User: The target is an RXLR effector family protein from Phytophthora infestans, possibly one domain of it: MLQAFKTVYGERALASLLYEAKGKLDPKKTAETLKSELYAEWFERRISERNFFSGAFNIQRSQATAVDKRIRGEYVNVAFQKHKLKKEATTLGIAV

The starting design is a 64-residue minibinder: MLDTSKFSKEDKYLFALIAFAAAGDKGRLDRLQKLGADAVTDEDMAFANRYVDEFVRKLNKENQ

Backbone model:
């Protein structure tokens, strides 16, 4: 399902739809799980605040809407926490 | 428009849940969450797919 969606509509459309569905489902929400998986993929692709719009959304910064910027902000916070956990794991000698 | 006819039952359920949640269609959302994947109808898929296609068209228009 996700790959078909990404192929037809793109990752920006997928992230935007999942963002809109966020918080409207049961706590075992599939939308939150899929969003977390998408953000994890962006993290592994080294998407950052600086390259978010061009790298993840395939738009120019000048084309970004308020919703696009909210999604970027949410991702950047998630990415920061992932970086922090990796740094802490390295310091403690724990494999991640 | 996305071709959903080849989706598994679970993928159809997931797609419809996301679409109805995004649309704010509480009635359809609550029904499917209560009844599970077996309750998804062709009508549900048609409504969900139409909403998602219109959602994406609106999103792309905002970039112009």
């Amino acid at each position: 399902m996700l790959q078909a969606f990404k192929t037809v509509y793109g990752e920006r459309a997928l992230a935007s739809l999942l963002y809109e569905a966020k918080g409207k489902l049961d706590p075992k929400k599939t939308a939150e799980t899929l969003k977390s998986e998408l953000y994890a993929e962006w993290f592994e692709r080294r998407i950052s605040e600086r390259n978010f719009f061009s790298g993840a959304f395939n738009i120019q910064r000048s084309q970004a809407t308020a919703v696009d910027k909210r999604i970027r902000g949410e991702y950047v916070n998630v990415a920061f926490q992932k970086h922090k956990l990796k740094k802490e794991a390295t310091t403690l000698g724990i494999a991640v | 428009m996305l071709d959903t006819s080849k989706f598994s039952k679970e993928d159809k359920y997931l797609f419809a849940l996301i679409a109805f949640a995004a649309a704010g269609d509480k009635g359809r959302l609550d029904r499917l969450q209560k009844l599970g994947a077996d309750a998804v109808t062709d009508e549900d898929m048609a409504f969900a797919n139409r909403y998602v296609d219109e959602f994406v068209r609106k999103l792309n228009k905002e970039n112009q």

Where do they meet?

Expert: The site is mostly helical. It includes the target's hydrophobic Phe5, Tyr9, Leu17 and Leu34, its charged Arg12 and Glu20, and a loop around Leu25. All structures here, and all gains and losses in binding, are computational estimates rather than measurements.

User: Is the binder mutation pair F7V+D53F expected to increase affinity?

Expert: Yes, an increase is expected, and this becomes the incumbent. The binder's Phe7 rests against target Met1 and Ala4, whereas Val7 has no lasting contact. In the third helix, Asp53 hydrogen-bonds to target Tyr9, which Phe53 only grazes. Binder Leu2 also loses target Phe5 and Tyr9. These losses do not explain the gain.

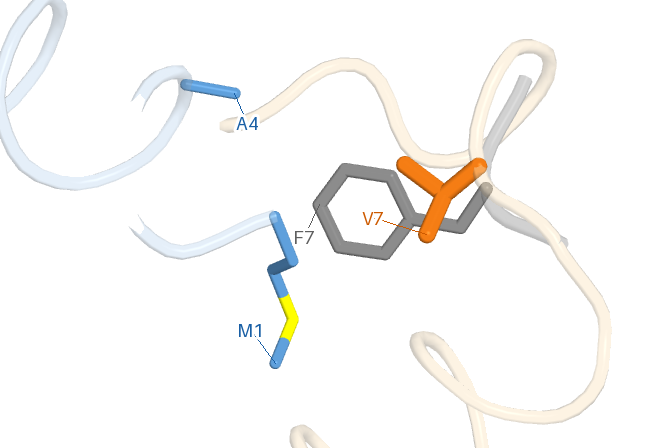
F7V near target Met1 and Ala4, with the old side chain gray, the new one orange and target residues blue. Each close-up shows one of several predicted models, with close polar atoms joined by dashes; a bond that most other predictions lack is treated as absent in the text.

User: With D11F, is the binder predicted to become less sticky?

Expert: Yes, less sticky in the prediction. The incumbent's Asp11, in the first helix, just brushes target Met1. With Phe11 the complex cannot be placed reliably, so the cause is uncertain, though a large ring may be unsuited to this polar position.

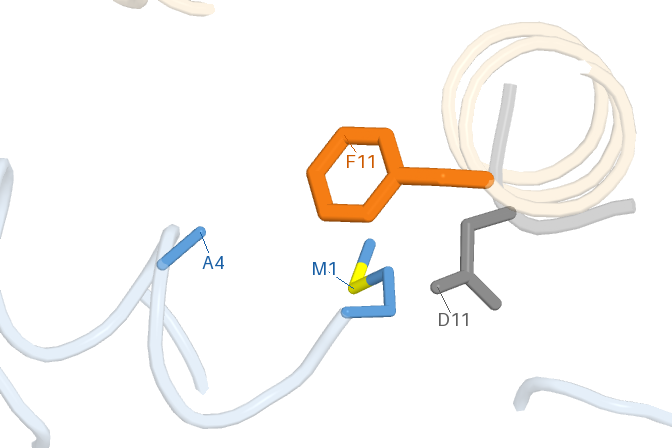
D11F near target Met1 and Ala4.

User: If we make A21R, do we lose predicted affinity?

Expert: Yes, predicted affinity falls. The binder's Ala21 nestles against the target's Ala21 and Leu25, and its backbone hydrogen-bonds to target Lys24. Arginine gives no dependable arrangement, plausibly because it is too long for this close approach.

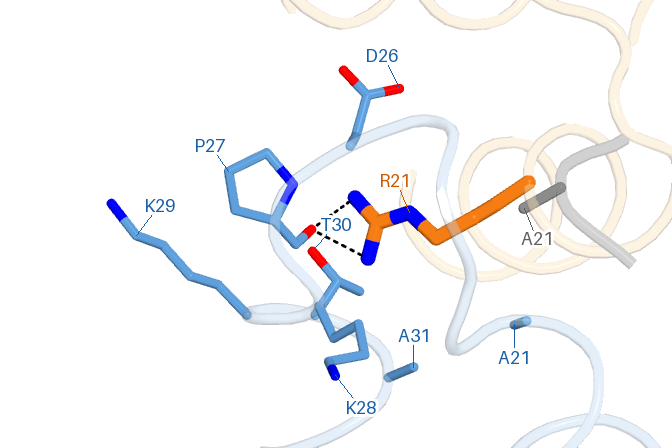
A21R beside target Ala21 and the stretch from Asp26 to Ala31.

User: How would you describe the modelled impact of L2K+L17R+A22L?

Expert: Strongly negative, most likely, with an uncertain binding geometry. In the incumbent, Leu2 lies against target Ala4 and Val8, Leu17 grazes target Leu25, and Ala22 meets target Glu20 and Ala21. Charges near nonpolar surface or extra bulk at 22 could each be responsible.

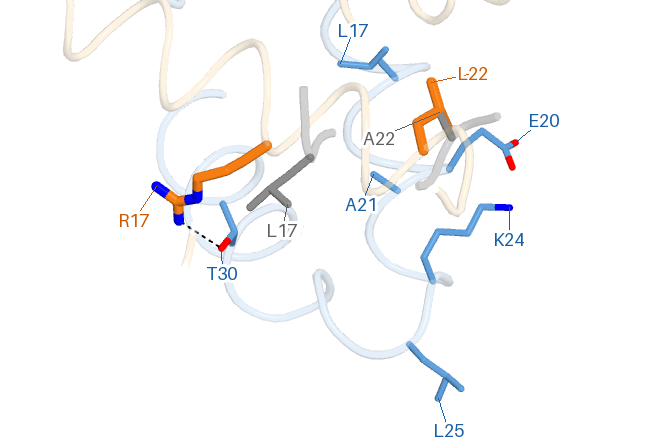
A22L and L17R near target Leu17, Glu20, Ala21 and Leu25.

User: Would L14F+L17F+E62F give a stronger or weaker predicted binder?

Expert: Much stronger by prediction, making it the incumbent. Binder Leu14 hardly reaches target Leu34, but Phe14 engages target Leu2, Thr30 and Leu34. Phe17 trades a glancing contact with target Leu25 for packing against Thr30. Phe62 loses the contact Glu62 has with target Thr65. Hydrogen bonds also appear from binder Asp11 to the target's Leu2 backbone, and from the binder's Ala22 backbone to target Lys24. The rings at 14 and 17 probably cover more nonpolar surface, although no mutation is isolated.

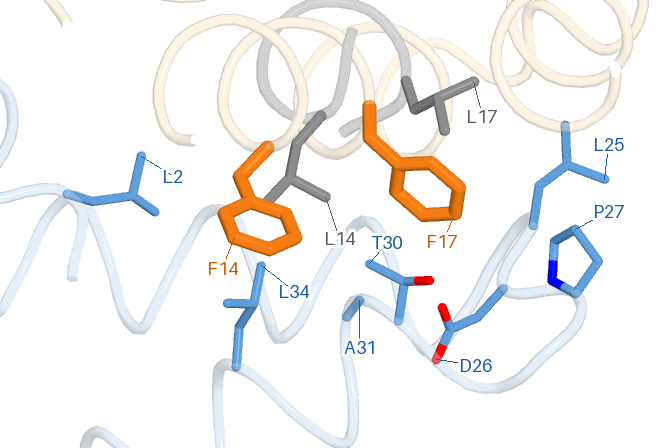
L14F and L17F near target Leu2, Leu25, Thr30 and Leu34.

User: Is I18T+A22L expected to raise affinity?

Expert: No; a large decrease is expected, and the placement becomes unreliable. Binder Ile18 sits among target Leu17, Leu18 and Leu34, a greasy patch that should suit smaller, polar threonine poorly. Leu22 may also crowd target Leu17, Glu20 and Ala21, which alanine lies against.

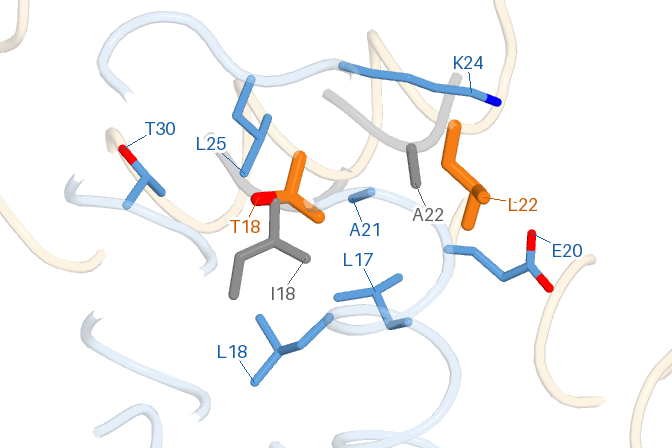
I18T and A22L near target Leu17, Leu18, Glu20 and Ala21.

User: Does F17L+F53D+F62E make the modelled binder less sticky?

Expert: Yes, far less sticky in the model. These reversions leave binder Leu17 still touching target Thr30, restore Asp53's hydrogen bond to target Tyr9, and let Glu62 skim target Thr65. However, binder Phe14 loses target Leu34, binder Leu2 loses target Val8, and Asp11's hydrogen bond disappears. Phe14 apparently needs help from at least one of the removed rings.

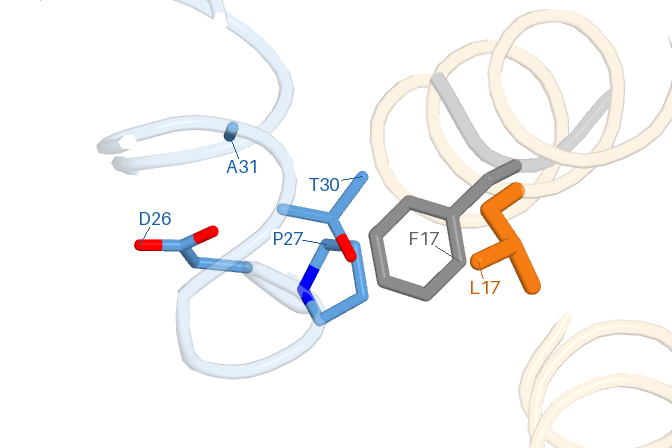
F17L near target Pro27, Thr30 and Ala31.

User: Do we lose computed affinity with A22L+F53T+N60A?

Expert: Yes, computed affinity falls sharply, and no trustworthy complex emerges. Binder Phe53 and Asn60 only brush target Tyr9 and Arg12, respectively, whereas Ala22 fits closely against the target's helix. That makes Leu22 a suspect, as in two earlier steps, but it is never tested alone.

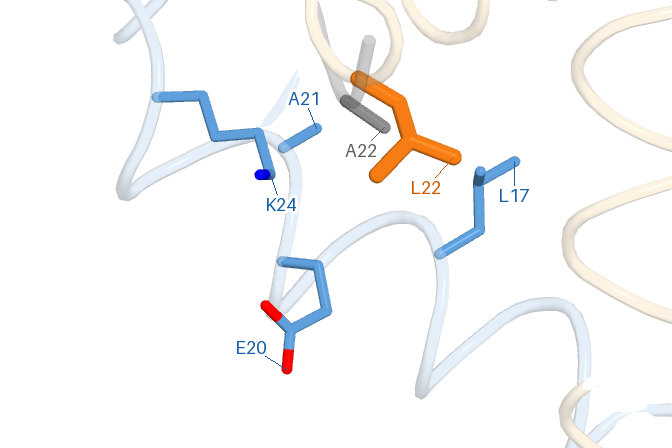
A22L near target Leu17, Glu20, Ala21 and Lys24.

User: What is the predicted impact of G24M+F55Y?

Expert: Very negative, most likely, with no settled arrangement. The binder's loop residue Gly24 skims target Lys24 and Leu25, while Phe55 covers target Ser16, Leu17 and Glu20. Methionine could strain a turn that relies on glycine's flexibility, or tyrosine's hydroxyl could lack room.

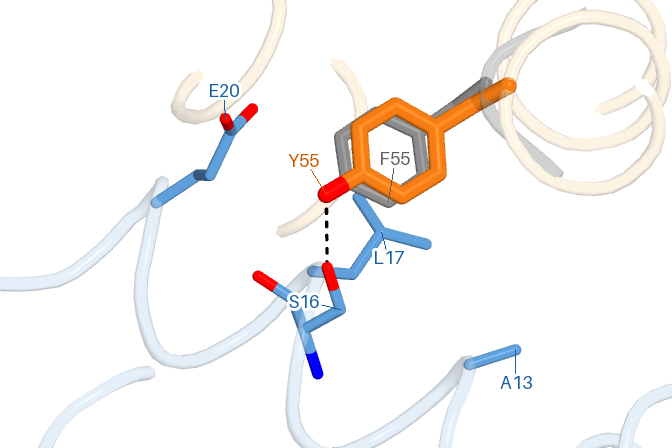
F55Y near target Ala13, Ser16, Leu17 and Glu20.

User: With M1V+L29I, would you call the modelled binder stronger or weaker?

Expert: Much weaker, as modelled. Binder Val1, like Met1, makes only glancing contact near target Tyr9. In the second helix, Ile29 keeps Leu29's contacts with target Leu25 and Pro27. Elsewhere, binder Ile18 swaps target Leu34 for Ala31, binder Ala21 loses target Leu25, and Asp11's hydrogen bond goes. Binder Phe17 and Lys26 gain contacts, so the interface may shift into a poorer fit.

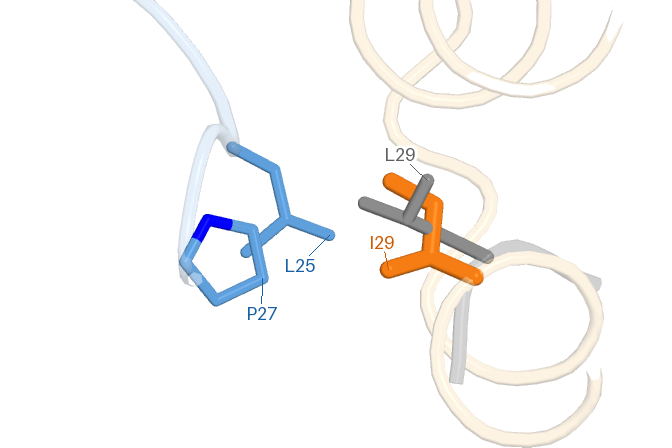
L29I beside target Leu25 and Pro27.

User: Is A21V expected to increase affinity?

Expert: No; a large decrease is expected. Binder Val21 still touches target Ala21 but loses target Leu25. Together with the arginine result, this suggests that even modest, nonpolar bulk is unwelcome here. Valine is also less comfortable in a helix than alanine.

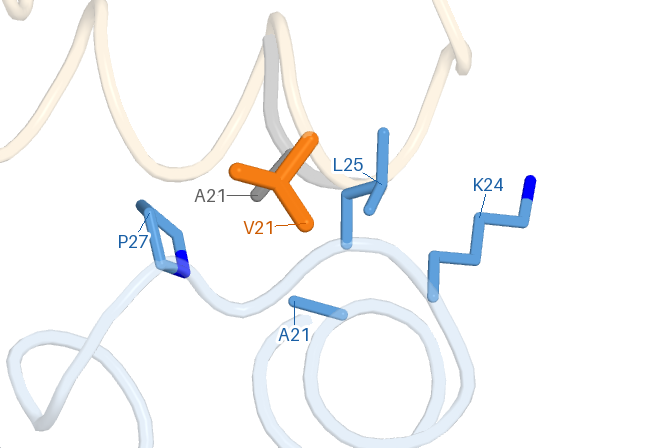
A21V near target Ala21, Lys24, Leu25 and Pro27.

User: Is the V52A variant predicted to be less sticky?

Expert: Yes, much less sticky by prediction. Binder Val52 fits against target Phe5, Tyr9 and Leu17, and with alanine the complex has no reliable geometry. Removing two methyl groups probably leaves this hydrophobic cluster underfilled.

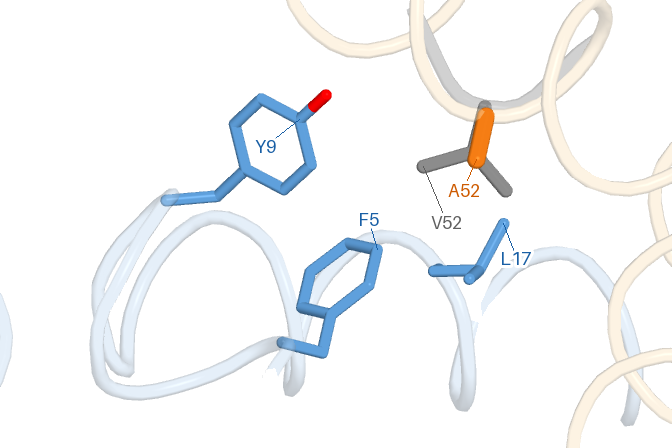
V52A beside target Phe5, Tyr9 and Leu17.

User: If we make F14Y, do we lose predicted affinity?

Expert: No, a gain is predicted, and this becomes the incumbent. Binder Tyr14 keeps the ring's contacts with target Leu2, Thr30 and Leu34, and binder Lys26 now reaches target Leu25. The hydroxyl shows no hydrogen bond to the target, so the reason for the gain is unclear.

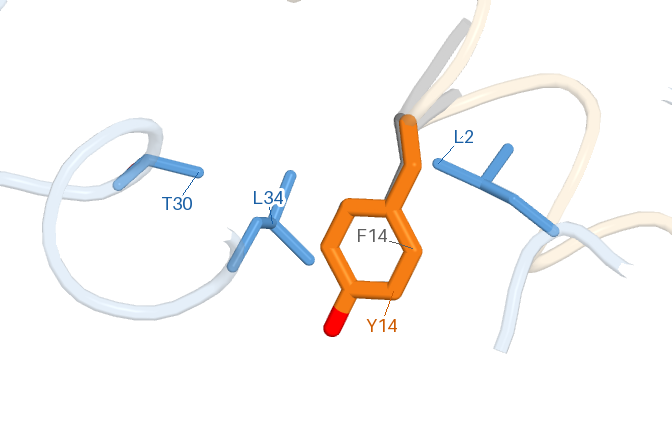
F14Y beside target Leu2, Thr30 and Leu34.

User: How would you describe the computed impact of Y14L+L59M+N60R?

Expert: Negative, most likely. Binder Leu14 keeps target Leu2 and Leu34 but loses Thr30, and Met59 keeps target Arg12 and Ala13 but loses Ser16. Arg60 replaces a faint contact with target Arg12 by a hydrogen bond to the backbone of target Tyr9. Meanwhile Asp11's hydrogen bond vanishes, binder Phe17 loses target Ala31, and Val52 loses target Leu17. One new bond seemingly cannot offset the scattered losses.

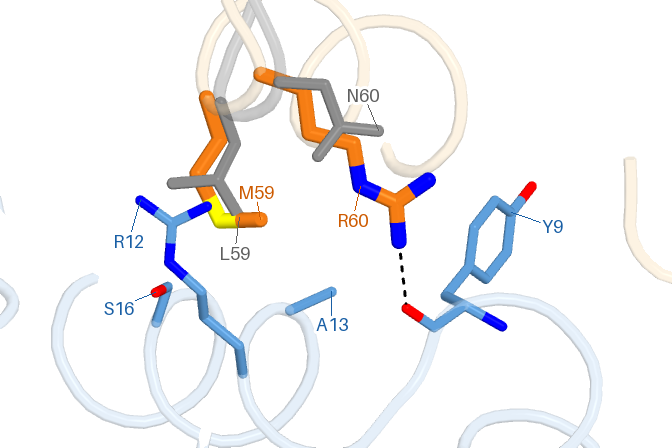
L59M and N60R near target Tyr9, Arg12, Ala13 and Ser16.

User: Would G24E+V52A give a stronger or weaker predicted binder?

Expert: Far weaker in the prediction, with an uncertain placement. Ala52 again removes bulk from beside target Phe5, Tyr9 and Leu17. Since that mutation alone is predicted to be very costly, little can be learned about glutamate near target Lys24 and Leu25.

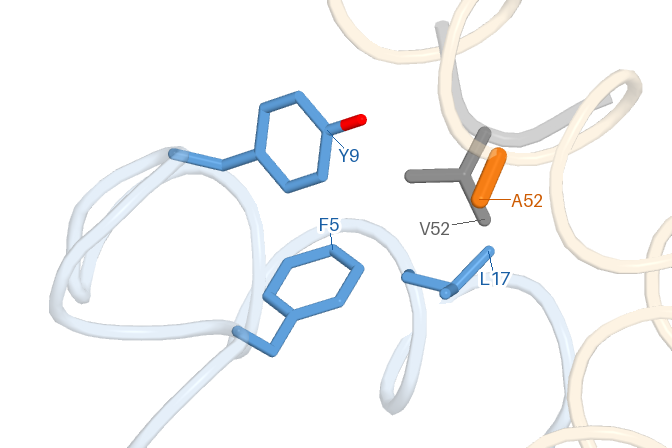
V52A near target Phe5, Tyr9 and Leu17.

User: Is Y14W+A21K+V52L expected to increase affinity?

Expert: No; a large decrease is expected, without a dependable complex. All three enlarge binder side chains that already touch the target: Tyr14 at target Thr30 and Leu34, Ala21 at target Ala21, and Val52 at target Phe5 and Tyr9. Lys21 fits the earlier pattern at that position, so tryptophan and leucine cannot be judged separately.

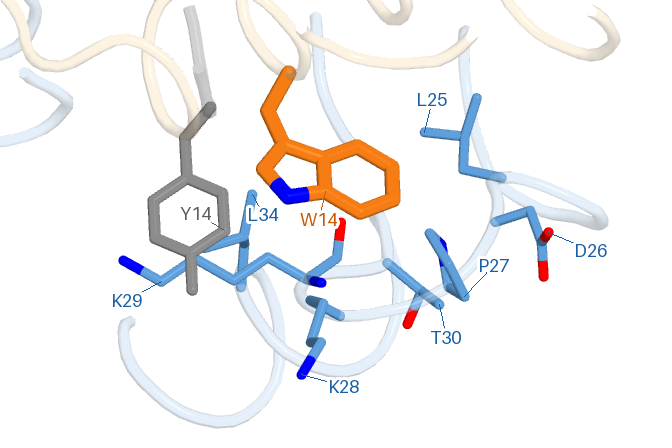
Y14W near target Leu25, Pro27, Thr30 and Leu34.

User: Which design comes out best overall?

Expert: The incumbent from the F14Y step, which carries F7V+L14Y+L17F+D53F+E62F relative to the start. It is predicted to bind far better than the starting design, with a confidently modelled interface: MLDTSKVSKEDKYYFAFIAFAAAGDKGRLDRLQKLGADAVTDEDMAFANRYVFEFVRKLNKFNQ

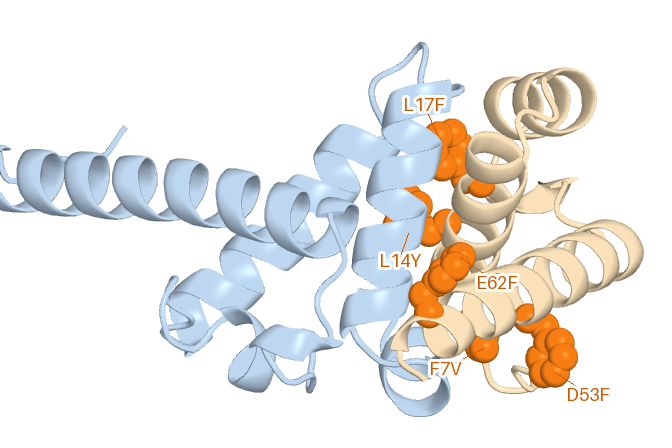
The final complex, with the target pale blue, the binder pale orange and side chains that differ from the start as orange spheres.

User: What does this target want from a binder?

Expert: The predictions favor broad hydrophobic coverage. On the binder's first helix, that means an aromatic at 14, preferably tyrosine, against target Leu2, Thr30 and Leu34, and alanine at 21 facing target Ala21. On the third helix, it means valine at 52 against target Phe5, Tyr9 and Leu17.

Evidence from combined mutations also favors keeping the binder's Phe17, Ile18, Ala22, Leu29, Phe55 and Leu59. Binder Asp11 and Asn63 supply hydrogen bonds to the target's Leu2 backbone and Arg12, respectively.

The clearest things to avoid are enlarging binder position 21, shrinking 52 and putting phenylalanine at 11. Leucine at 22 and replacements for Gly24 also look risky, though neither is tested alone.